Designing an antibody against Cysteiniphilum NIF3

The target is NGG1p interacting factor NIF3 from Cysteiniphilum, possibly one domain of it: MHQIYVYVPESHKEAVKDALFEIGIGEFGGYSHCCWETQGTGQFKPLDGSHPVVGAVGSIHHEPEYKLEFLCDCETKLKKILTALKSSHPYETPAYGVIKLESY

The starting antibody Fv, numbered sequentially along each chain: VH: EVKLVESGGGLVQPGGSLTLSCATSGFSFSFREMYWVRQTPEKRLEWVAYISSSGDEKYYSDAVKGRFTISRDNAKNTLFLQMSRLKSEDTAVYYCARLFGVYMDYWGQGTSVTVSS VL: DVVMTQTPLSLPVSLGDQASISCRSSQSVVDPRYQSLRHWYLQKPGQSPKLLIYKISNRASGVPDRFSGSGSGTDFTLKISRVEAEDLGVYFCSQSIELGSVTFGGGTKLEIK

Structure prediction before any mutation:
Amino acid sequence: MHQIYVYVPESHKEAVKDALFEIGIGEFGGYSHCCWETQGTGQFKPLDGSHPVVGAVGSIHHEPEYKLEFLCDCETKLKKILTALKSSHPYETPAYGVIKLESY
Amino acid sequence: EVKLVESGGGLVQPGGSLTLSCATSGFSFSFREMYWVRQTPEKRLEWVAYISSSGDEKYYSDAVKGRFTISRDNAKNTLFLQMSRLKSEDTAVYYCARLFGVYMDYWGQGTSVTVSS
Amino acid sequence: DVVMTQTPLSLPVSLGDQASISCRSSQSVVDPRYQSLRHWYLQKPGQSPKLLIYKISNRASGVPDRFSGSGSGTDFTLKISRVEAEDLGVYFCSQSIELGSVTFGGGTKLEIK
Repeated sequence: MHQIYVYVPESHKEAVKDALFEIGIGEFGGYSHCCWETQGTGQFKPLDGSHPVVGAVGSIHHEPEYKLEFLCDCETKLKKILTALKSSHPYETPAYGVIKLESY
Repeated sequence: EVKLVESGGGLVQPGGSLTLSCATSGFSFSFREMYWVRQTPEKRLEWVAYISSSGDEKYYSDAVKGRFTISRDNAKNTLFLQMSRLKSEDTAVYYCARLFGVYMDYWGQGTSVTVSS
Repeated sequence: DVVMTQTPLSLPVSLGDQASISCRSSQSVVDPRYQSLRHWYLQKPGQSPKLLIYKISNRASGVPDRFSGSGSGTDFTLKISRVEAEDLGVYFCSQSIELGSVTFGGGTKLEIK
């Protein structure tokens, strides 16, 4: 059993969910589209080589974001799942992770 | 095999109405956001409308807002564009396009709409 | 109010040549994390557009590796290392910053001289 998580802006959270649901993520015991979302604040500081319109290079930005969490038994599908997650995501470098869960 | 097939285009007078259909197959339509995009006689591409996978969210370009309605029937795997109060500027080939998040991964073959008196 | 300026409008080439097509957005992206929302489509004669490159540099399924994309800031570029006859058609760049809208460039016709 794995937990997959990804941080997304509100505008694209449903599209990223759909990309994962389409390949069978979020299916449990006769339910589909299973996902946990938590609204939070993302933080980042652009480095040289970025050209922000607002603020100086080196300013800290705060943006509303959602953490999406999915449970799946997906060991053999991890590469396909991560490809779909990255390809559908609006960010060039999305923040995500995969956690293997203990069985009890 | 993914297929998107538009239909319902034709010749119509200014002020007239048409409904375009896009029949889909070869994928799970209910998981996909969709666009209508049109190509003008000058060969420019213009986005027309968006619909979310559930149909709950819809967006329109300023050029068609208030005149066009996008809709979908997920049970029949079909996308629609209801067009009313048509103008000569609406003359174009209309494509349905399937999204994968942030880009269009498949386009239909198009249906031609001509608005002239 | 984003304008996509695509150059050149017409690109005559000989088979085997390298080709380069450029696109410029009239506005910078406010959030630099959205810089990858730039894509390329190819419309071959008599066909509908097809996805070629997504998110700056990713080739769509079945696209040969002679196609490459790059870009940063307001500018992005499509390159073809060795033009083949099947590559002829009109190339469109696009930018999709907001879900529910997209802006296209004016197109570049790649043709044999």

All structures and binding effects here are computed, not measured, so read each as a prediction.

Is the mutant with VH p.Tyr103Asn and VL p.Ser36Thr expected to keep, gain or lose binding? It is likely to lose a great deal, so the starting design remains the current lead. VH Tyr103 in CDR-H3 only grazes target Ser87, while VL Ser36 in CDR-L1 hydrogen-bonds to the backbone of target Glu92. The mutant cannot be placed reliably, leaving the cause unclear.

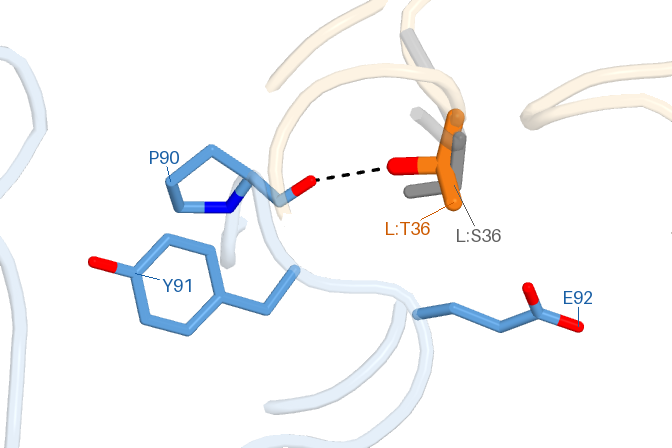
VL p.Ser36Thr beside target Pro90, Tyr91 and Glu92, with the old side chain gray, the new one orange and the target blue. The close-ups each come from a single predicted structure, whose polar contacts are dashed; the text follows the consensus of the predictions, so the two can differ.

True or false: VH p.Glu33Lys with VL p.Tyr34Leu would boost predicted affinity. False; it goes down. In CDR-H1, lysine turns a like-charge clash with target Asp18 into a salt bridge. But VL Tyr34 lies against target Pro9, Pro90 and Tyr91, and leucine keeps only Tyr91. VL Ser36 also loses its hydrogen bond. These losses may outweigh the better charge pairing.

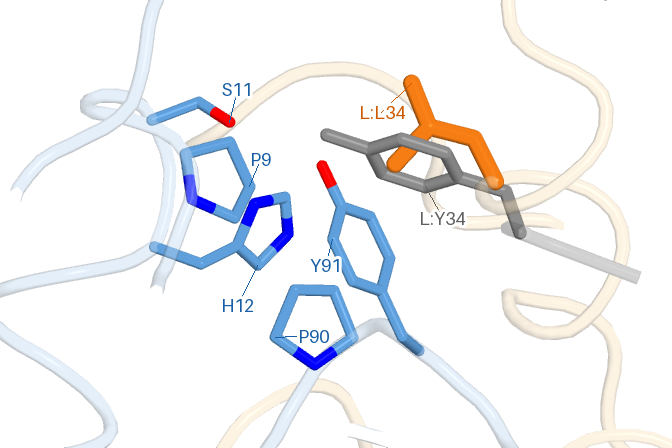
VL p.Tyr34Leu with target Pro9, His12, Pro90 and Tyr91.

How would you describe the impact on binding of VH p.Ser28Tyr, p.Ser53Asn and p.Phe100Ile with VL p.Ser28Gly? Strongly negative, most likely, with no dependable model of the complex. In the current lead, VH Ser53 in CDR-H2 hydrogen-bonds to target Asp18, and VH Phe100 in CDR-H3 rests against the target's helical Ala19, Ala84, Ser87 and Ser88. Disturbing either could be costly.

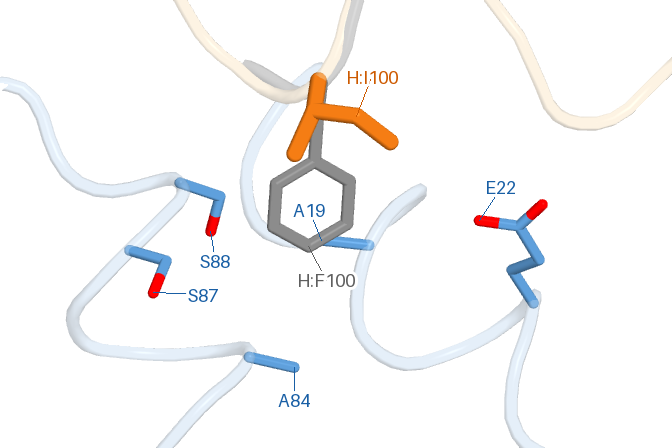
VH p.Phe100Ile overlaid on the earlier pose, near target Ala19, Ala84, Ser87 and Ser88.

Do VH p.Arg32Ser and p.Phe100Ile with VL p.Ser28Lys and p.Tyr54Leu make a weaker binder? Yes, weaker in the prediction. VH Arg32 gives up its salt bridge to target Glu22, VH Ile100 only brushes target Ser88, and framework VL Leu54 cannot hydrogen-bond to target Ser87. VH Arg98 and Tyr103 pick up those polar partners, which makes the missing ring at VH 100 a plausible cause.

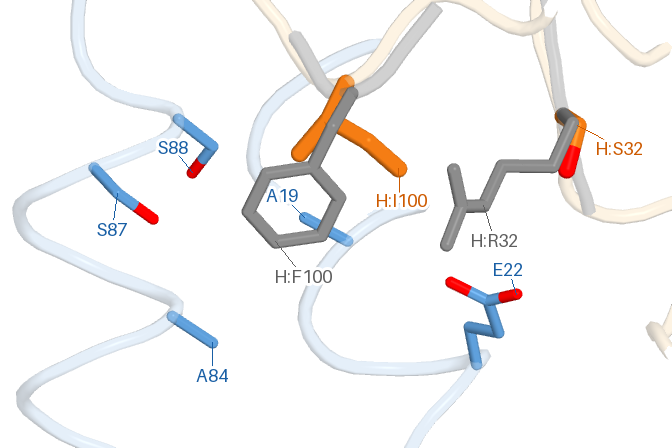
VH p.Phe100Ile and p.Arg32Ser with target Ala19, Glu22, Ala84, Ser87 and Ser88.

Should we expect VH p.Val102Ser with VL p.Arg33Tyr to keep, gain or lose binding? A heavy loss is likely, and the binding position becomes uncertain. VH Val102 covers target Pro90, while VL Arg33 salt-bridges to target Glu65, hydrogen-bonds to Tyr91 and leans on Phe44. Serine offers less nonpolar surface, and tyrosine lacks the positive charge.

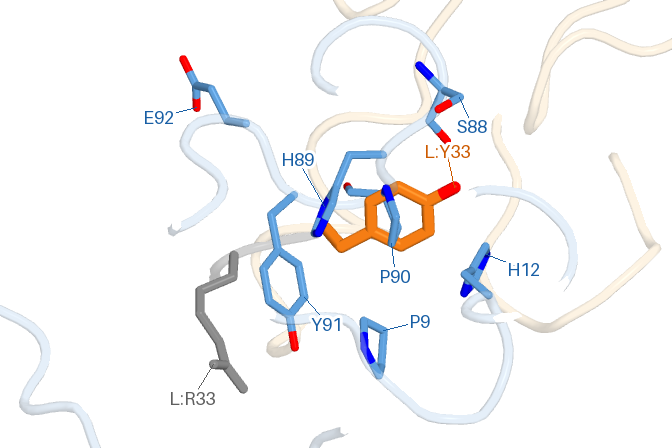
VL p.Arg33Tyr overlaid on the earlier pose, near target Pro90, Tyr91 and Glu92.

True or false: VH p.Phe100Leu with VL p.Leu99Met would raise modeled affinity. False; it falls. Methionine in CDR-L3 adds target Ser11 to the existing His12 contact, but VH Leu100 merely skims the helices, and VL Tyr54 loses its hydrogen bond to target Ser87. Hydrophobicity alone seems a poor substitute for a broad, flat ring.

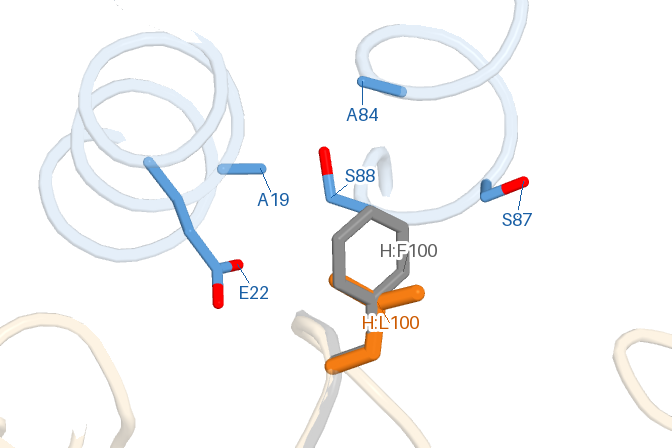
VH p.Phe100Leu with target Ala19, Ala84, Ser87 and Ser88.

What impact would VL p.Pro32Tyr with p.Lys55Tyr have on binding? A very negative one, most likely, with no trustworthy placement. VL Pro32 touches target Phe44, and VL Lys55 in CDR-L2 hydrogen-bonds to the backbone of target Lys86, His89 and Tyr91. A lysine amine can serve several carbonyls where a helix ends, which tyrosine would struggle to copy.

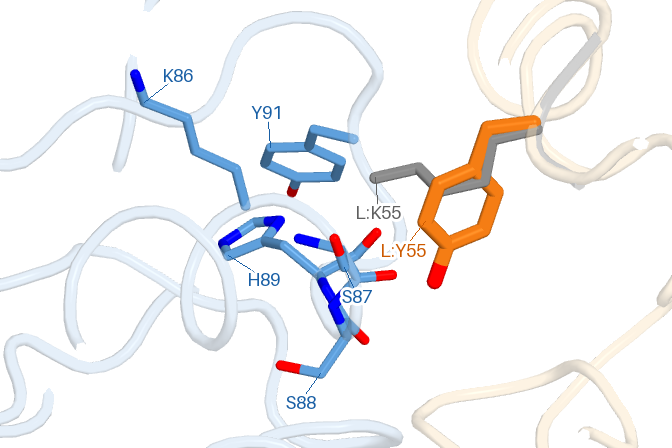
VL p.Lys55Tyr overlaid on the earlier pose, near target Lys86, His89 and Tyr91.

Does VH p.Phe31Ile with VL p.Val30Ile weaken binding? Yes, it is predicted to be far weaker. VH Phe31 sits against target Phe21, Glu22 and His33, and VL Val30 against target Val53. Both replacements stay hydrophobic, yet no convincing complex emerges, and the old contacts do not explain so large a drop.

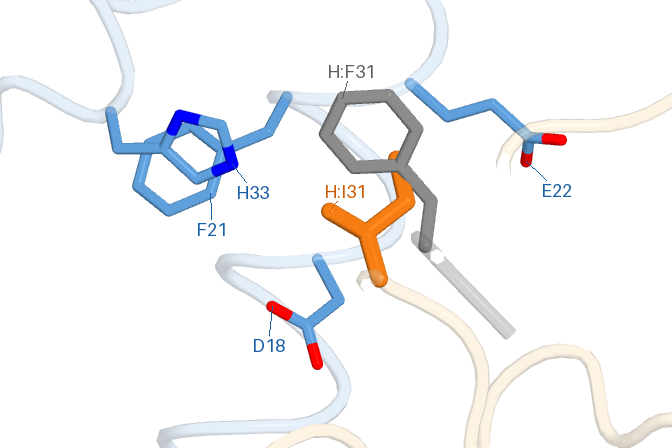
VH p.Phe31Ile with target Asp18, Phe21, Glu22 and His33.

Would VH p.Phe100Tyr and p.Val102Asn with VL p.Ser28Trp and p.Leu37Met keep, gain or lose binding? They are likely to lose much of it, and the fit is unresolved. VH Val102 and VL Leu37 both meet target Pro90, whose nonpolar ring offers asparagine no hydrogen bond. The added hydroxyl at VH 100 might also crowd the helices.

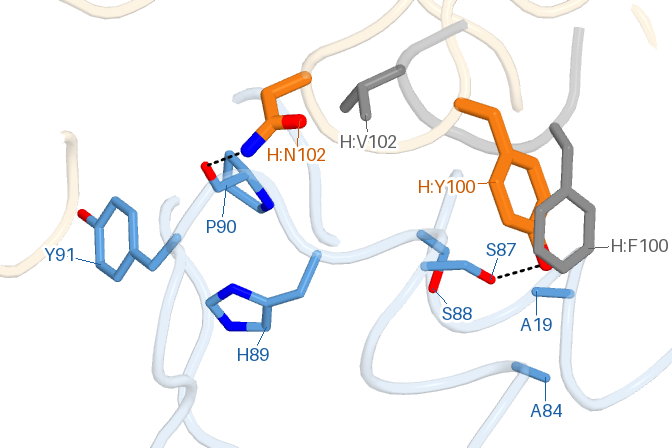
VH p.Phe100Tyr and p.Val102Asn with target Ala19, Ala84, Ser87, Ser88 and Pro90.

True or false: VL p.Val30Ala with p.Tyr34Met would boost predicted affinity. True, it goes up, and this mutant becomes the current lead. VL Ala30 lets go of target Val53, while VL Met34 holds target Pro9 and Tyr91 but not Pro90. Flexible methionine may fit where branched leucine missed Pro9, though the shrinking contacts do not themselves explain the gain.

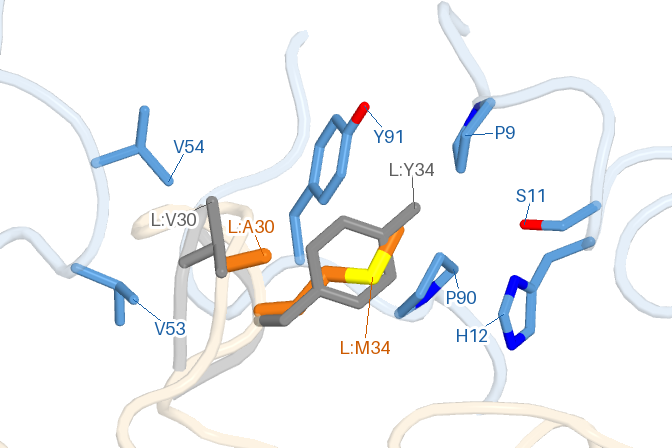
VL p.Tyr34Met and p.Val30Ala with target Pro9, Val53, Pro90 and Tyr91.

How would you rate the effect on binding of VH p.Phe31Ile, p.Ser53Ala and p.Phe100Glu with VL p.Ser28Asp? Severely negative, most likely, with no reliable arrangement. Alanine removes the hydroxyl that bonds to target Asp18, and glutamate would put a charge against the target's alanines, close to acidic Glu22. Either could contribute.

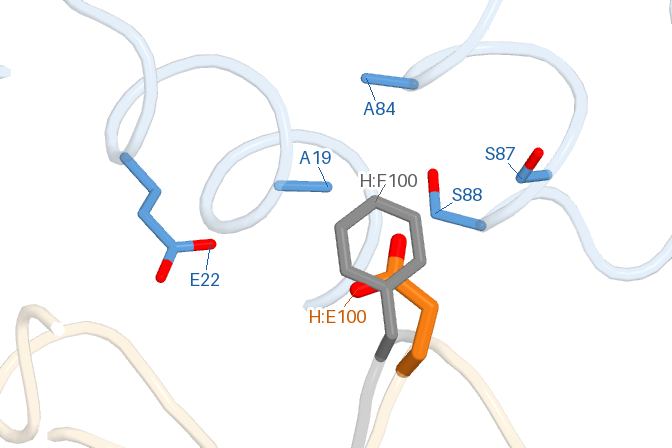
VH p.Phe100Glu overlaid on the earlier pose, near target Ala19, Glu22 and Ala84.

Do VL p.Arg33Met and p.Tyr54Phe make a weaker binder? Yes, according to the model. Methionine still lies against target Phe44 and Tyr91, and phenylalanine against target Ser87. What disappears is the salt bridge to Glu65 and the hydrogen bonds to Tyr91 and Ser87, suggesting that polar tips matter at one or both positions.

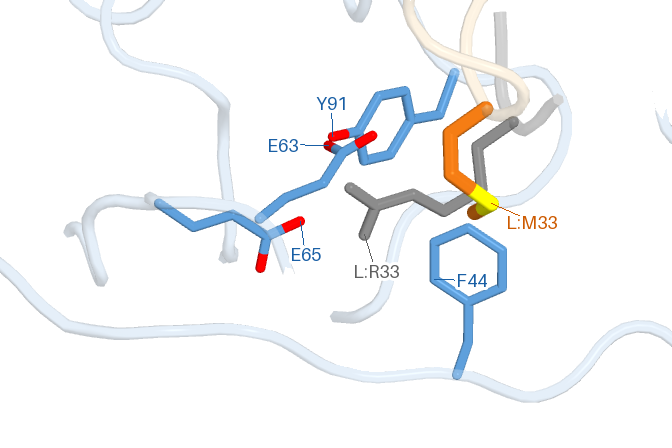
VL p.Arg33Met with target Phe44, Glu63, Glu65 and Tyr91.

Is VH p.Phe100Leu with p.Tyr103Ile expected to keep, gain or lose binding? It is likely to lose binding. VH Ile103 grazes target Ser87 much as tyrosine does, but VH Leu100 retains only Ser87 of the ring's partners. VL Tyr54 again loses its hydrogen bond, and a new one from VL Asn58 to target Lys86 apparently cannot compensate.

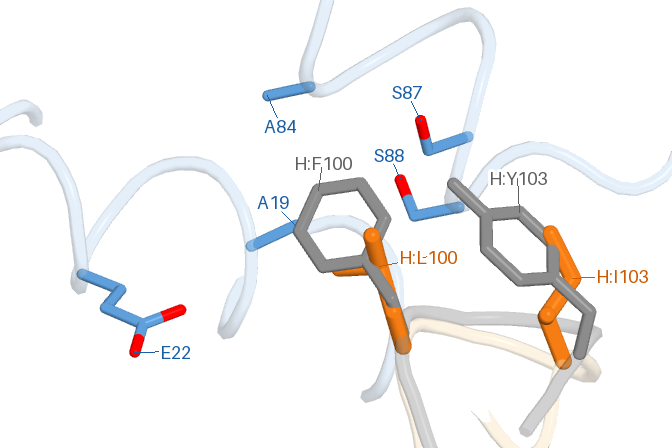
VH p.Phe100Leu and p.Tyr103Ile with target Ala19, Ala84, Ser87 and Ser88.

True or false: VH p.Phe31Lys and p.Gly101Ile with VL p.Pro32Asp and p.Gln35Tyr would improve computed affinity. False; it drops sharply, and no credible binding mode is found. VH Gly101 lies just beside target Ala15 and Ser88, where isoleucine may lack room. VL Gln35's hydrogen bond to the backbone of target His51 is also at risk.

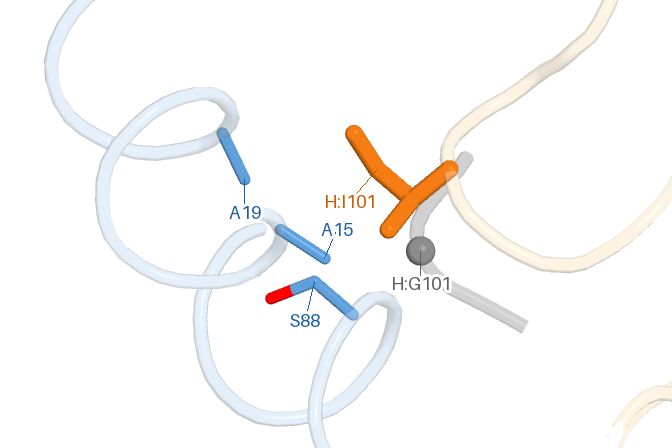
VH p.Gly101Ile with target Ala15, Ala19 and Ser88.

How would VH p.Phe100Gln with VL p.Gln35His, p.Tyr54Ser and p.Leu99Gln affect binding? Very negatively, most likely. The new glutamines hydrogen-bond to target Ser87 and the Ser11 backbone, respectively. However, the ring's broad contact goes, VL Ser54 leaves the target and VL His35 loses the bond to target His51. The new polar links seem not to repay those losses.

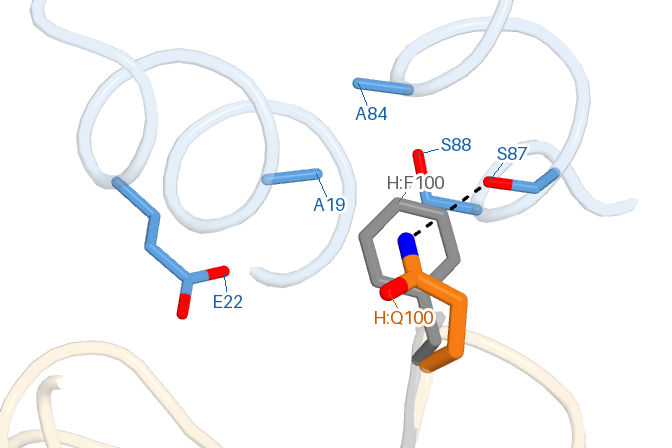
VH p.Phe100Gln with target Ala19, Ala84, Ser87 and Ser88.

Do VH p.Phe31Asp and p.Glu33Gln with VL p.Ile97Val and p.Ser101Arg make a weaker binder? No, a stronger one is predicted, and it becomes the current lead. VH Gln33 keeps the contact with target Ala15 and trades repulsion from Asp18 for a hydrogen bond. VH Asp31 hydrogen-bonds to target His33, although it leaves Phe21 and brings its own negative charge near Asp18. The CDR-L3 replacements hardly reach the target, so the VH pair is the likelier source of the gain.

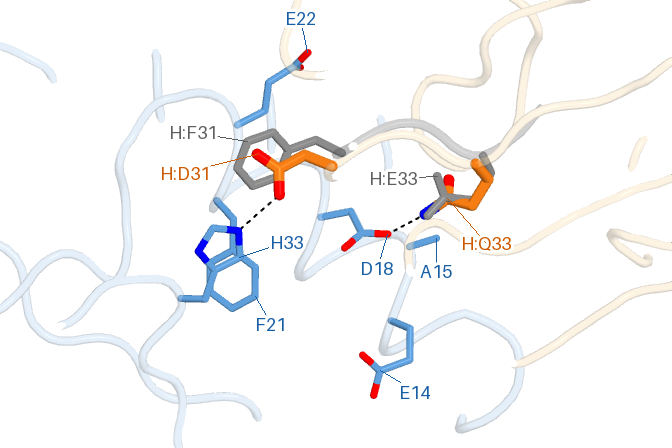
VH p.Phe31Asp and p.Glu33Gln with target Ala15, Asp18, Phe21, Glu22 and His33.

Would you expect VH p.Leu99Asn with VL p.Val102Thr to keep, gain or lose binding? It is likely to gain, and this mutant takes over as the current lead. Neither position, in CDR-H3 and CDR-L3 respectively, steadily contacts the target before or after. VH Asp31 now reaches target Phe21, so the effect may be indirect, through loop shape.

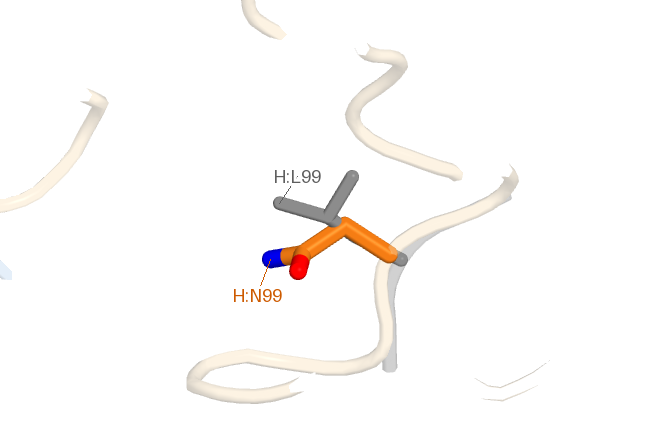
VH p.Leu99Asn, with no target residue close enough to be drawn.

That last mutant is the best overall, with a confidently modeled interface and predicted binding far better than the start's. It carries VH p.Phe31Asp, p.Glu33Gln and p.Leu99Asn, and VL p.Val30Ala, p.Tyr34Met, p.Ile97Val, p.Ser101Arg and p.Val102Thr.

Its sequence is: VH: EVKLVESGGGLVQPGGSLTLSCATSGFSFSDRQMYWVRQTPEKRLEWVAYISSSGDEKYYSDAVKGRFTISRDNAKNTLFLQMSRLKSEDTAVYYCARNFGVYMDYWGQGTSVTVSS VL: DVVMTQTPLSLPVSLGDQASISCRSSQSVADPRMQSLRHWYLQKPGQSPKLLIYKISNRASGVPDRFSGSGSGTDFTLKISRVEAEDLGVYFCSQSVELGRTTFGGGTKLEIK

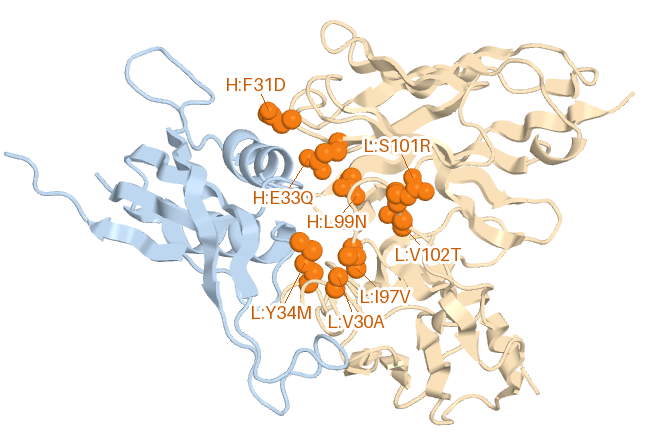
The final complex, with the target pale blue, the binder pale orange and side chains that differ from the start as orange spheres.

So what does this target want? Replacements always came in groups, so single preferences are inferences. Against the target's helices, the predictions favor phenylalanine at VH 100 beside glycine at VH 101. Near target Asp18, Glu22 and His33, they favor polar partners: VH Asp31, Arg32, Gln33 and Ser53. Around target Pro9, Pro90 and Tyr91, they favor the nonpolar VH Val102, VL Met34 and VL Leu37. They also favor keeping VL Arg33 for target Glu65 and Tyr91, VL Lys55 for the backbone from Lys86 to Tyr91, and VL Tyr54 for Ser87.

The predictions argue against swapping the VH 100 ring for an aliphatic, polar or charged side chain, or even tyrosine, against isoleucine or lysine at VH 31, and against stripping the charged or hydrogen-bonding tips from VL 33, 54 and 55.